Interviewer: How does a small helical binder grip a site made mostly of loops, where arginines and acidic side chains sit beside small hydrophobic patches? The target is a DUF3088 domain-containing protein from Pseudomonadota, possibly just one domain of it.

Target sequence: MSLSRDTLFIIKAPFEDRALEGTWFCTSCATMEGALLANPHWANRIDVRRSEFPRPRREIINLIGEGNQSMPVLVLAGGATPPADAKEFEGRYFLDEPKPITRYLAATYGGAGPHP

Starting minibinder: GSREERERFQRLLRRLEGFIREMERQEDINPRDVRKFRRFLIRARGGADSEADLRVAKRFYVKNQDKLSDDAVDAIEDLIMLLEAARRR

Here is the predicted structure of the unmutated complex.
Amino acid sequence: MSLSRDTLFIIKAPFEDRALEGTWFCTSCATMEGALLANPHWANRIDVRRSEFPRPRREIINLIGEGNQSMPVLVLAGGATPPADAKEFEGRYFLDEPKPITRYLAATYGGAGPHP
Amino acid sequence: GSREERERFQRLLRRLEGFIREMERQEDINPRDVRKFRRFLIRARGGADSEADLRVAKRFYVKNQDKLSDDAVDAIEDLIMLLEAARRR
Repeated sequence: MSLSRDTLFIIKAPFEDRALEGTWFCTSCATMEGALLANPHWANRIDVRRSEFPRPRREIINLIGEGNQSMPVLVLAGGATPPADAKEFEGRYFLDEPKPITRYLAATYGGAGPHP
Repeated sequence: GSREERERFQRLLRRLEGFIREMERQEDINPRDVRKFRRFLIRARGGADSEADLRVAKRFYVKNQDKLSDDAVDAIEDLIMLLEAARRR
């Protein structure tokens, strides 16, 4: 089913990892949280989903396949014009790195983009 | 550990050796990281389970887990847990 809004998946913080004792946060996801803080209007235009750390990440798998489970990830809405650096899975486009994601969001919805 | 624990550990190492080609084919994984991990697997087969060996496994996992299949990630996680358990005994 096609998404009606661009959808950003971020790992909930804090989280536990069965392989690494302690509590953690994902640094790339923290960058996205900082970008959302700087651009509060994005939360009104996109769907932000905070997901649990462990695999399988079923919601992401259902959208862009088992091979693309990294977070943060922005899955573009149906009908969006994908940027040249977007990745593709079965007709859905996505960006899976903080700078590409934040460049796209700033270009599409306005606001502050990532410092080079 | 017990004979069963050693056999389980060796089976897990063989399973991880099977994923080395997947790791080598992944364009986003630094080949140097795969070589370090492969060398670690060789040492581990010989019985090495030092704190330094555990750090190699953990660093590889942290850096590369998002670039690997669920099965490869599960195997690396299982390995780290077994090494942690062995060191706490």

Designer: It has to match charges and hydrogen bonds while covering those patches, here mainly with helices 3 and 4. Every structure and outcome we discuss is a computed prediction, with no measurement behind it.

Interviewer: The first round is Y61H. In helix 3, the binder's Y61 hydrogen-bonds to the target's D17 and rests against D17, A19 and L20.

Designer: Predicted binding is greatly reduced, and the model cannot place the binder reliably. Histidine may be too short to both bond and pack as tyrosine does.

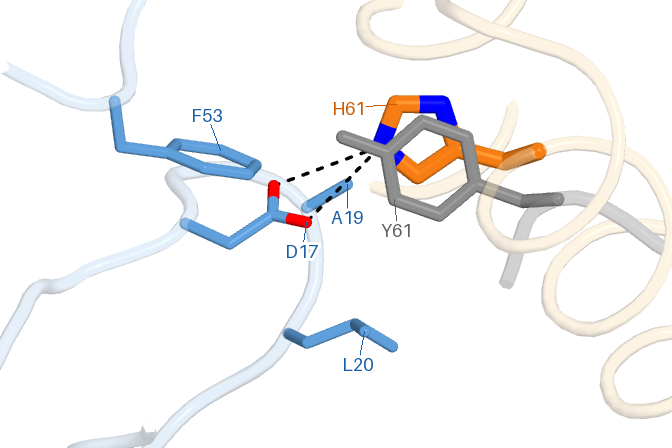
Y61H near the target's D17, A19, L20 and F53, with the old side chain gray, the new one orange and target residues blue. Each close-up shows one of several predicted models, with close polar atoms joined by dashes; only those that persist from model to model count as bonds in the text.

Interviewer: What about Q65W+V73W+D78W? The binder's Q65 makes a backbone hydrogen bond with the target's R55, V73 leans on that arginine, and D78 forms a salt bridge with the target's R18.

Designer: It scores far below the start, with no trustworthy pose. Crowding or the lost charge could be responsible, but the substitutions cannot be separated.

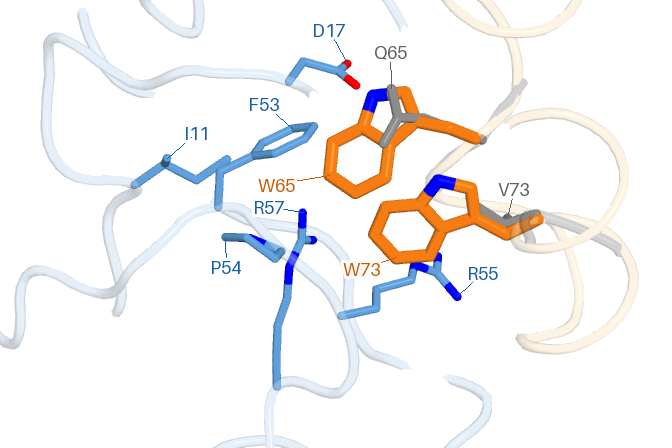
Q65W and V73W, overlaid on the earlier pose, near the target's F53, R55 and R57.

Interviewer: And D66N+D70E+R88K? The binder's D66, D70 and R88 form salt bridges with the target's R57, R55 and E21, respectively. D66 also touches the target's S70, and D70 hydrogen-bonds to its Q69.

Designer: Predicted binding is reduced. K88 keeps its bridge, but N66 offers only hydrogen bonds to the arginines. E70 loses its bridge and approaches the target's like-charged E66, while the binder's L68 loses a backbone bond to R55. Weaker charge matching is a plausible cause.

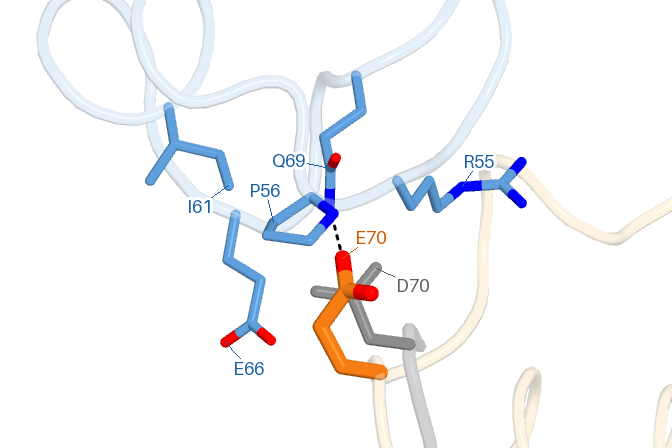
D70E near the target's R55, P56, E66 and Q69.

Interviewer: D28K changes a binder loop residue with no lasting target contact. What happens?

Designer: Predicted binding is improved, so this becomes the parent sequence, the best so far and the base for further substitutions. K28 makes no steady contact either, and the binder's D66 loses its bridge to the target's R57. The contacts don't explain the gain.

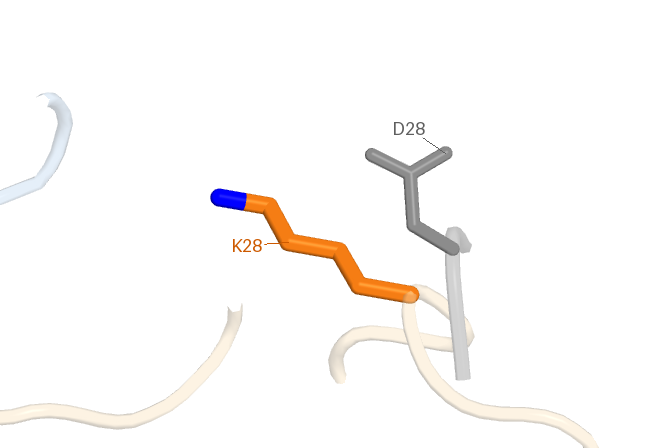
D28K, with the old binder overlaid on the new pose and no target residue close enough to draw.

Interviewer: Take E77M, in helix 4. The binder's E77 lies against the target's R18 and A19 and pairs with R18's charge, but sits near its acidic D17.

Designer: That scores far below the parent. Methionine keeps the packing and removes the repulsion, so losing a polar partner for R18 is the likely cost.

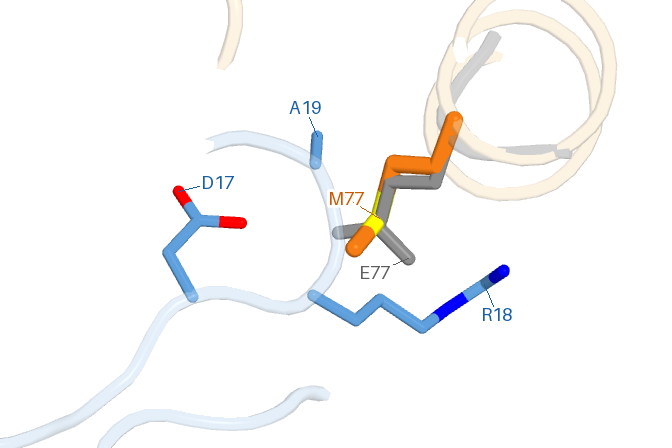
E77M beside the target's D17, R18 and A19.

Interviewer: What about E77Q, replacing that same glutamate between the target's R18 and D17?

Designer: This scores above the parent and is carried forward. Q77 preserves the packing and hydrogen-bonds to R18. Its neutral amide probably satisfies the arginine without repelling D17.

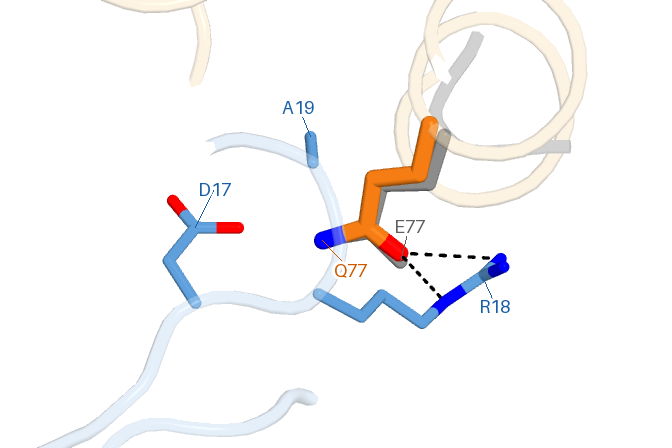
E77Q beside the target's D17, R18 and A19.

Interviewer: In helix 4, the binder's V73 now only grazes the target's R55. How does V73F fare?

Designer: Predicted binding is essentially unchanged, and valine stays. The ring reaches the target's F53 and R55, and the binder's Q65 and Q77 gain contacts. However, its D74 and R88 lose salt bridges to the target's R18 and E21, perhaps cancelling the benefit.

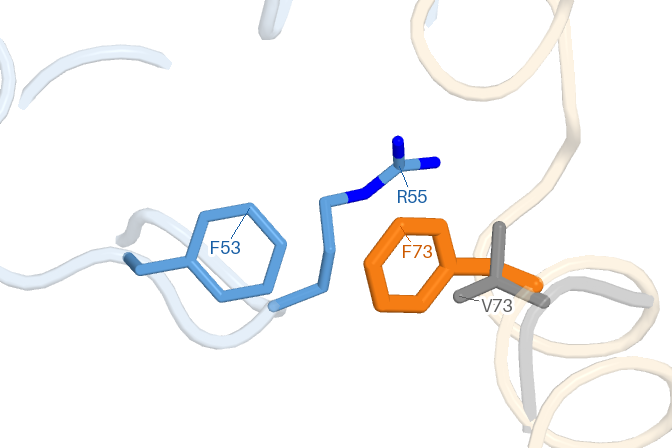
V73F beside the target's F53 and R55.

Interviewer: And Y61L, replacing the tyrosine that bonds to the target's D17 and covers A19 and L20?

Designer: Predicted binding is sharply reduced, with no dependable pose. Leucine has neither the ring nor the hydroxyl, so hydrophobicity alone seems insufficient.

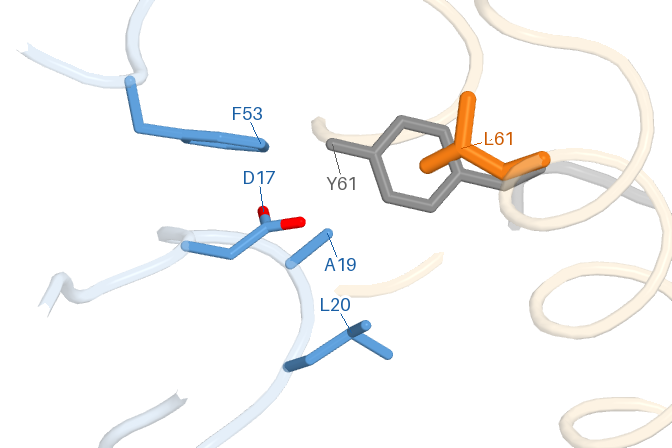
Y61L, overlaid on the earlier pose, near the target's D17, A19, L20 and F53.

Interviewer: Consider R14A+R38E+Q65M. The binder's R14 and R38, in helices 1 and 2, have no stable target contacts. Q65 has its backbone bond to the target's R55.

Designer: Predicted binding is improved, and all three enter the parent sequence. M65 keeps that bond and settles against the target's F53, while the binder's V73 packs against R55. Methionine suits an aromatic neighbor, but A14 and E38, though still out of contact, may share the credit.

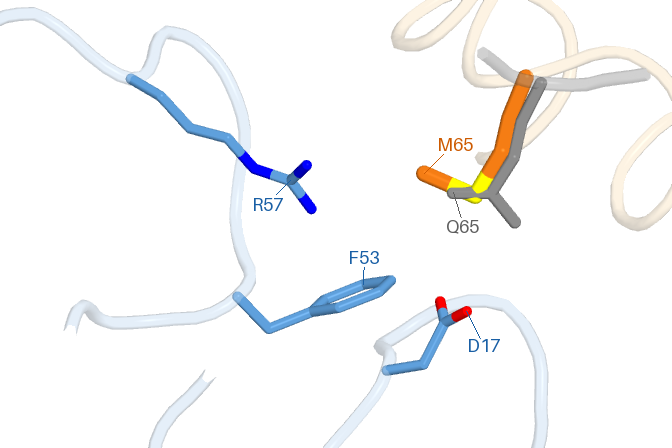
Q65M near the target's D17, F53 and R57.

Interviewer: With valine now resting on the target's R55, what does V73F do in this parent?

Designer: It scores about level, so it is not kept. F73 adds contact with the target's F53, and the binder's Q77 bonds to D17, but the binder's D70 slips off the target's P56. Extra bulk again seems to trade one contact for another.

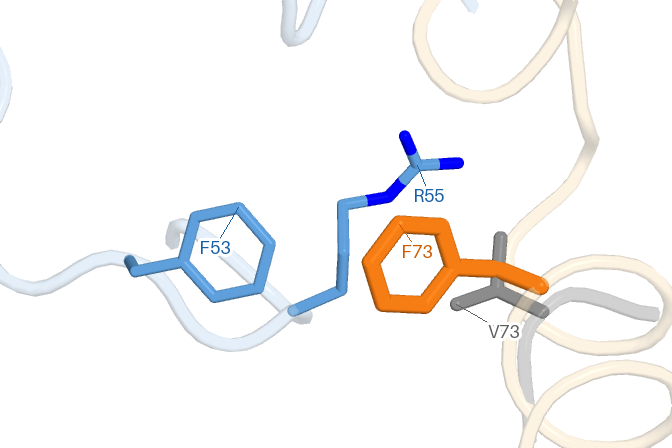
V73F near the target's F53 and R55.

Interviewer: How about D66Q? The binder's D66, in helix 3, sits against the target's S70.

Designer: It scores below the parent. Glutamine merely brushes the target's R55, S70 and M71. The shorter aspartate may fit better, and its charge may suit the nearby arginines.

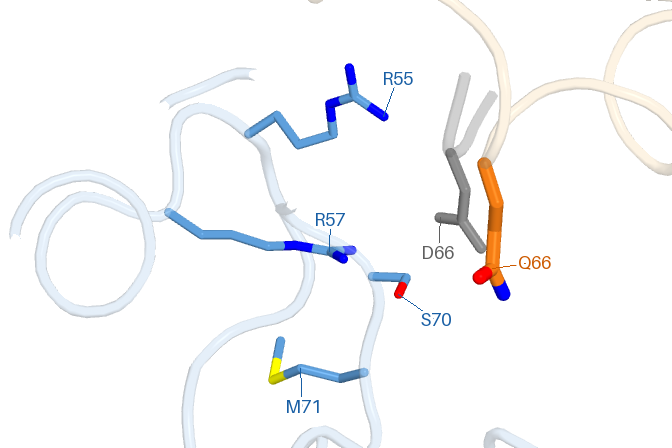
D66Q near the target's R55, R57, S70 and M71.

Interviewer: Y61F removes just the hydroxyl from the tyrosine that engages the target's D17, A19 and L20. The result?

Designer: Predicted binding is greatly reduced. F61 loses the hydrogen bond and the L20 contact, and only skims D17 and A19. The binder's Q77 bonds to D17 but does not compensate. The hydroxyl probably holds the ring in place.

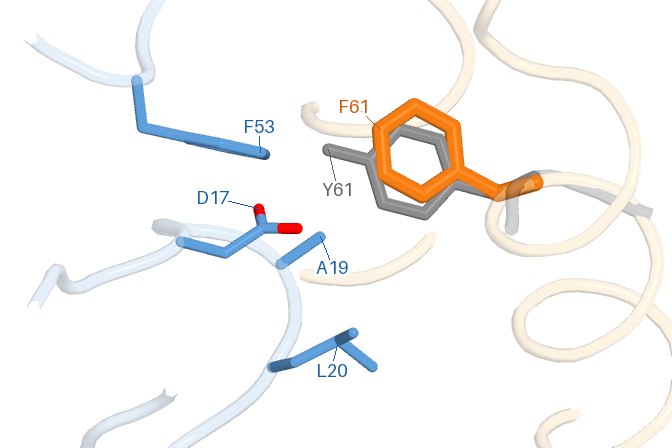
Y61F near the target's D17, A19, L20 and F53.

Interviewer: And D74S? In helix 4, the binder's D74 meets the target's R18 through a salt bridge and a backbone hydrogen bond.

Designer: Predicted binding is about unchanged, and aspartate remains. Serine retains the backbone bond and replaces the bridge with a hydrogen bond, apparently an adequate exchange.

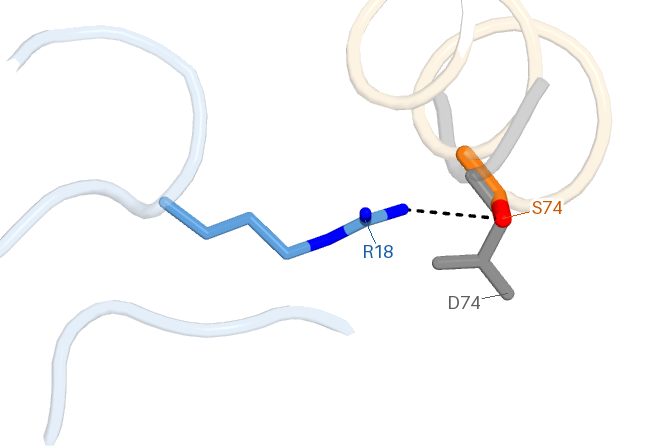
D74S beside the target's R18.

Interviewer: Now V62F+S69E+D70I. The binder's V62 and S69 lightly touch the target's L20 and R55, respectively. D70 bridges to R55, rests on the target's P56 and hydrogen-bonds to its Q69.

Designer: The variant scores far below the parent, and its placement is uncertain. Isoleucine cannot supply aspartate's polar bonds, though the other substitutions could also be at fault.

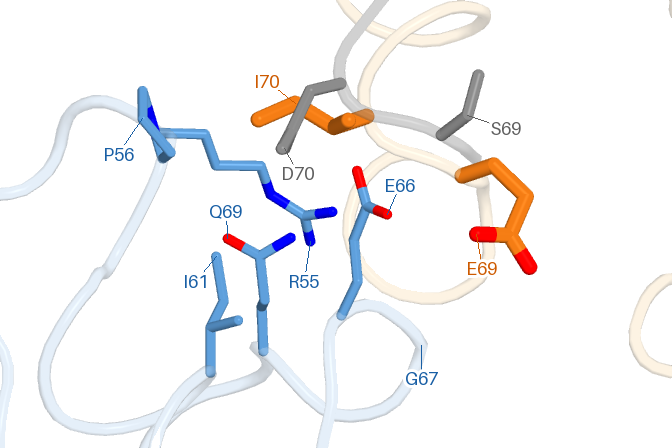
D70I and S69E, overlaid on the earlier pose, near the target's R55, P56, E66 and Q69.

Interviewer: What of E22A, at a binder position in helix 1 with no persistent target contact?

Designer: Predicted binding is effectively unchanged, so the parent stands. Alanine makes no steady contact either, which fits a position outside the interface.

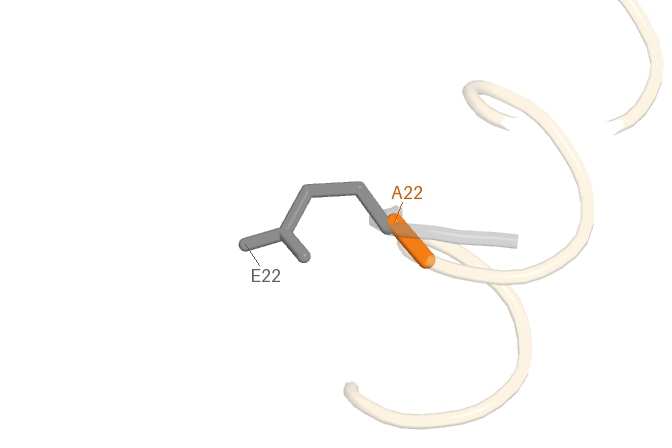
E22A, with no target residue close enough to draw.

Interviewer: Consider M65K+D66N+D74S. The binder's M65 contacts the target's F53 and R55, D66 touches its S70, and D74 pairs with its R18.

Designer: Predicted binding is heavily reduced. The new residues keep those partners, but the binder's V73 loses contact with R55. D74S alone made little difference, so suspicion falls on the other substitutions, which make the binder more positive near the target's R55 and R57.

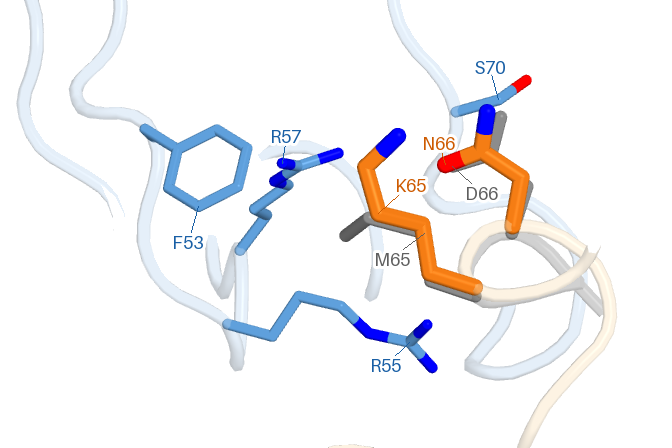
M65K and D66N near the target's F53, R55, R57 and S70.

Interviewer: And Y61H+D74R+Q77I? The binder's Y61 engages the target's D17, A19 and L20, D74 bridges to its R18, and Q77 bonds to R18 while touching A19.

Designer: It scores far below the parent. H61 bonds to D17 but misses L20, R74 finds no steady partner, and I77 only packs against R18. The binder's D66 regains its bridge to the target's R57, but its K28 nears the target's like-charged K87. Lost polar bonds to R18 probably matter, although Y61H alone was already costly in the starting design.

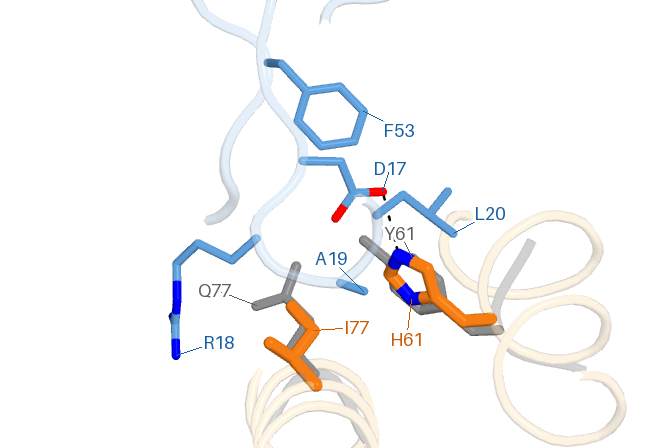
Y61H and Q77I near the target's D17, R18, A19, L20 and F53.

Interviewer: Which design comes out best overall?

Designer: The one carrying R14A+D28K+R38E+Q65M+E77Q. It scores far above the start, with a confidently predicted interface.

Final sequence: GSREERERFQRLLARLEGFIREMERQEKINPRDVRKFERFLIRARGGADSEADLRVAKRFYVKNMDKLSDDAVDAIQDLIMLLEAARRR

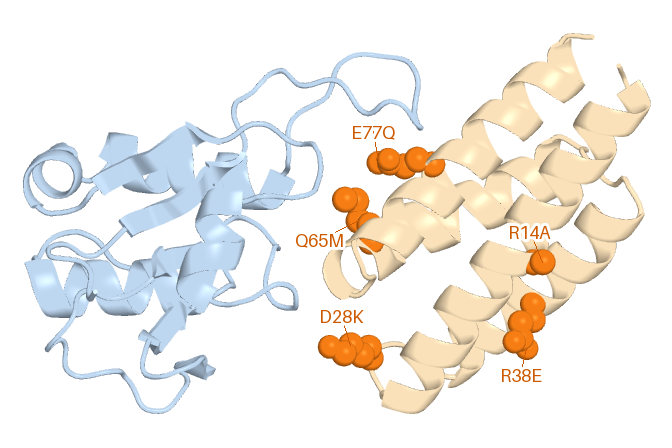
The final complex, with the target pale blue, the binder pale orange and side chains that differ from the start as orange spheres.

Interviewer: So what does this target want from a binder?

Designer: The predictions favor tyrosine at binder position 61, bonding to the target's D17 and covering A19 and L20. Around the target's R18, they favor polar partners: neutral glutamine at 77, aspartate or serine at 74, and the retained aspartate at 78. The binder's K58, I80 and M81 add packing along that loop.

Near the target's F53 and R55, the favored design has methionine at 65, aspartates at 66 and 70, and a backbone bond from L68, though only position 66 is tested alone. Valine suffices at 73. Lysine at 28 is favored for reasons the contacts leave open.

The predictions argue against replacing the tyrosine or putting a hydrophobic side chain at 77. More tentatively, since the evidence comes from combined substitutions, avoid clustered tryptophans and added positive charge facing the target's arginines.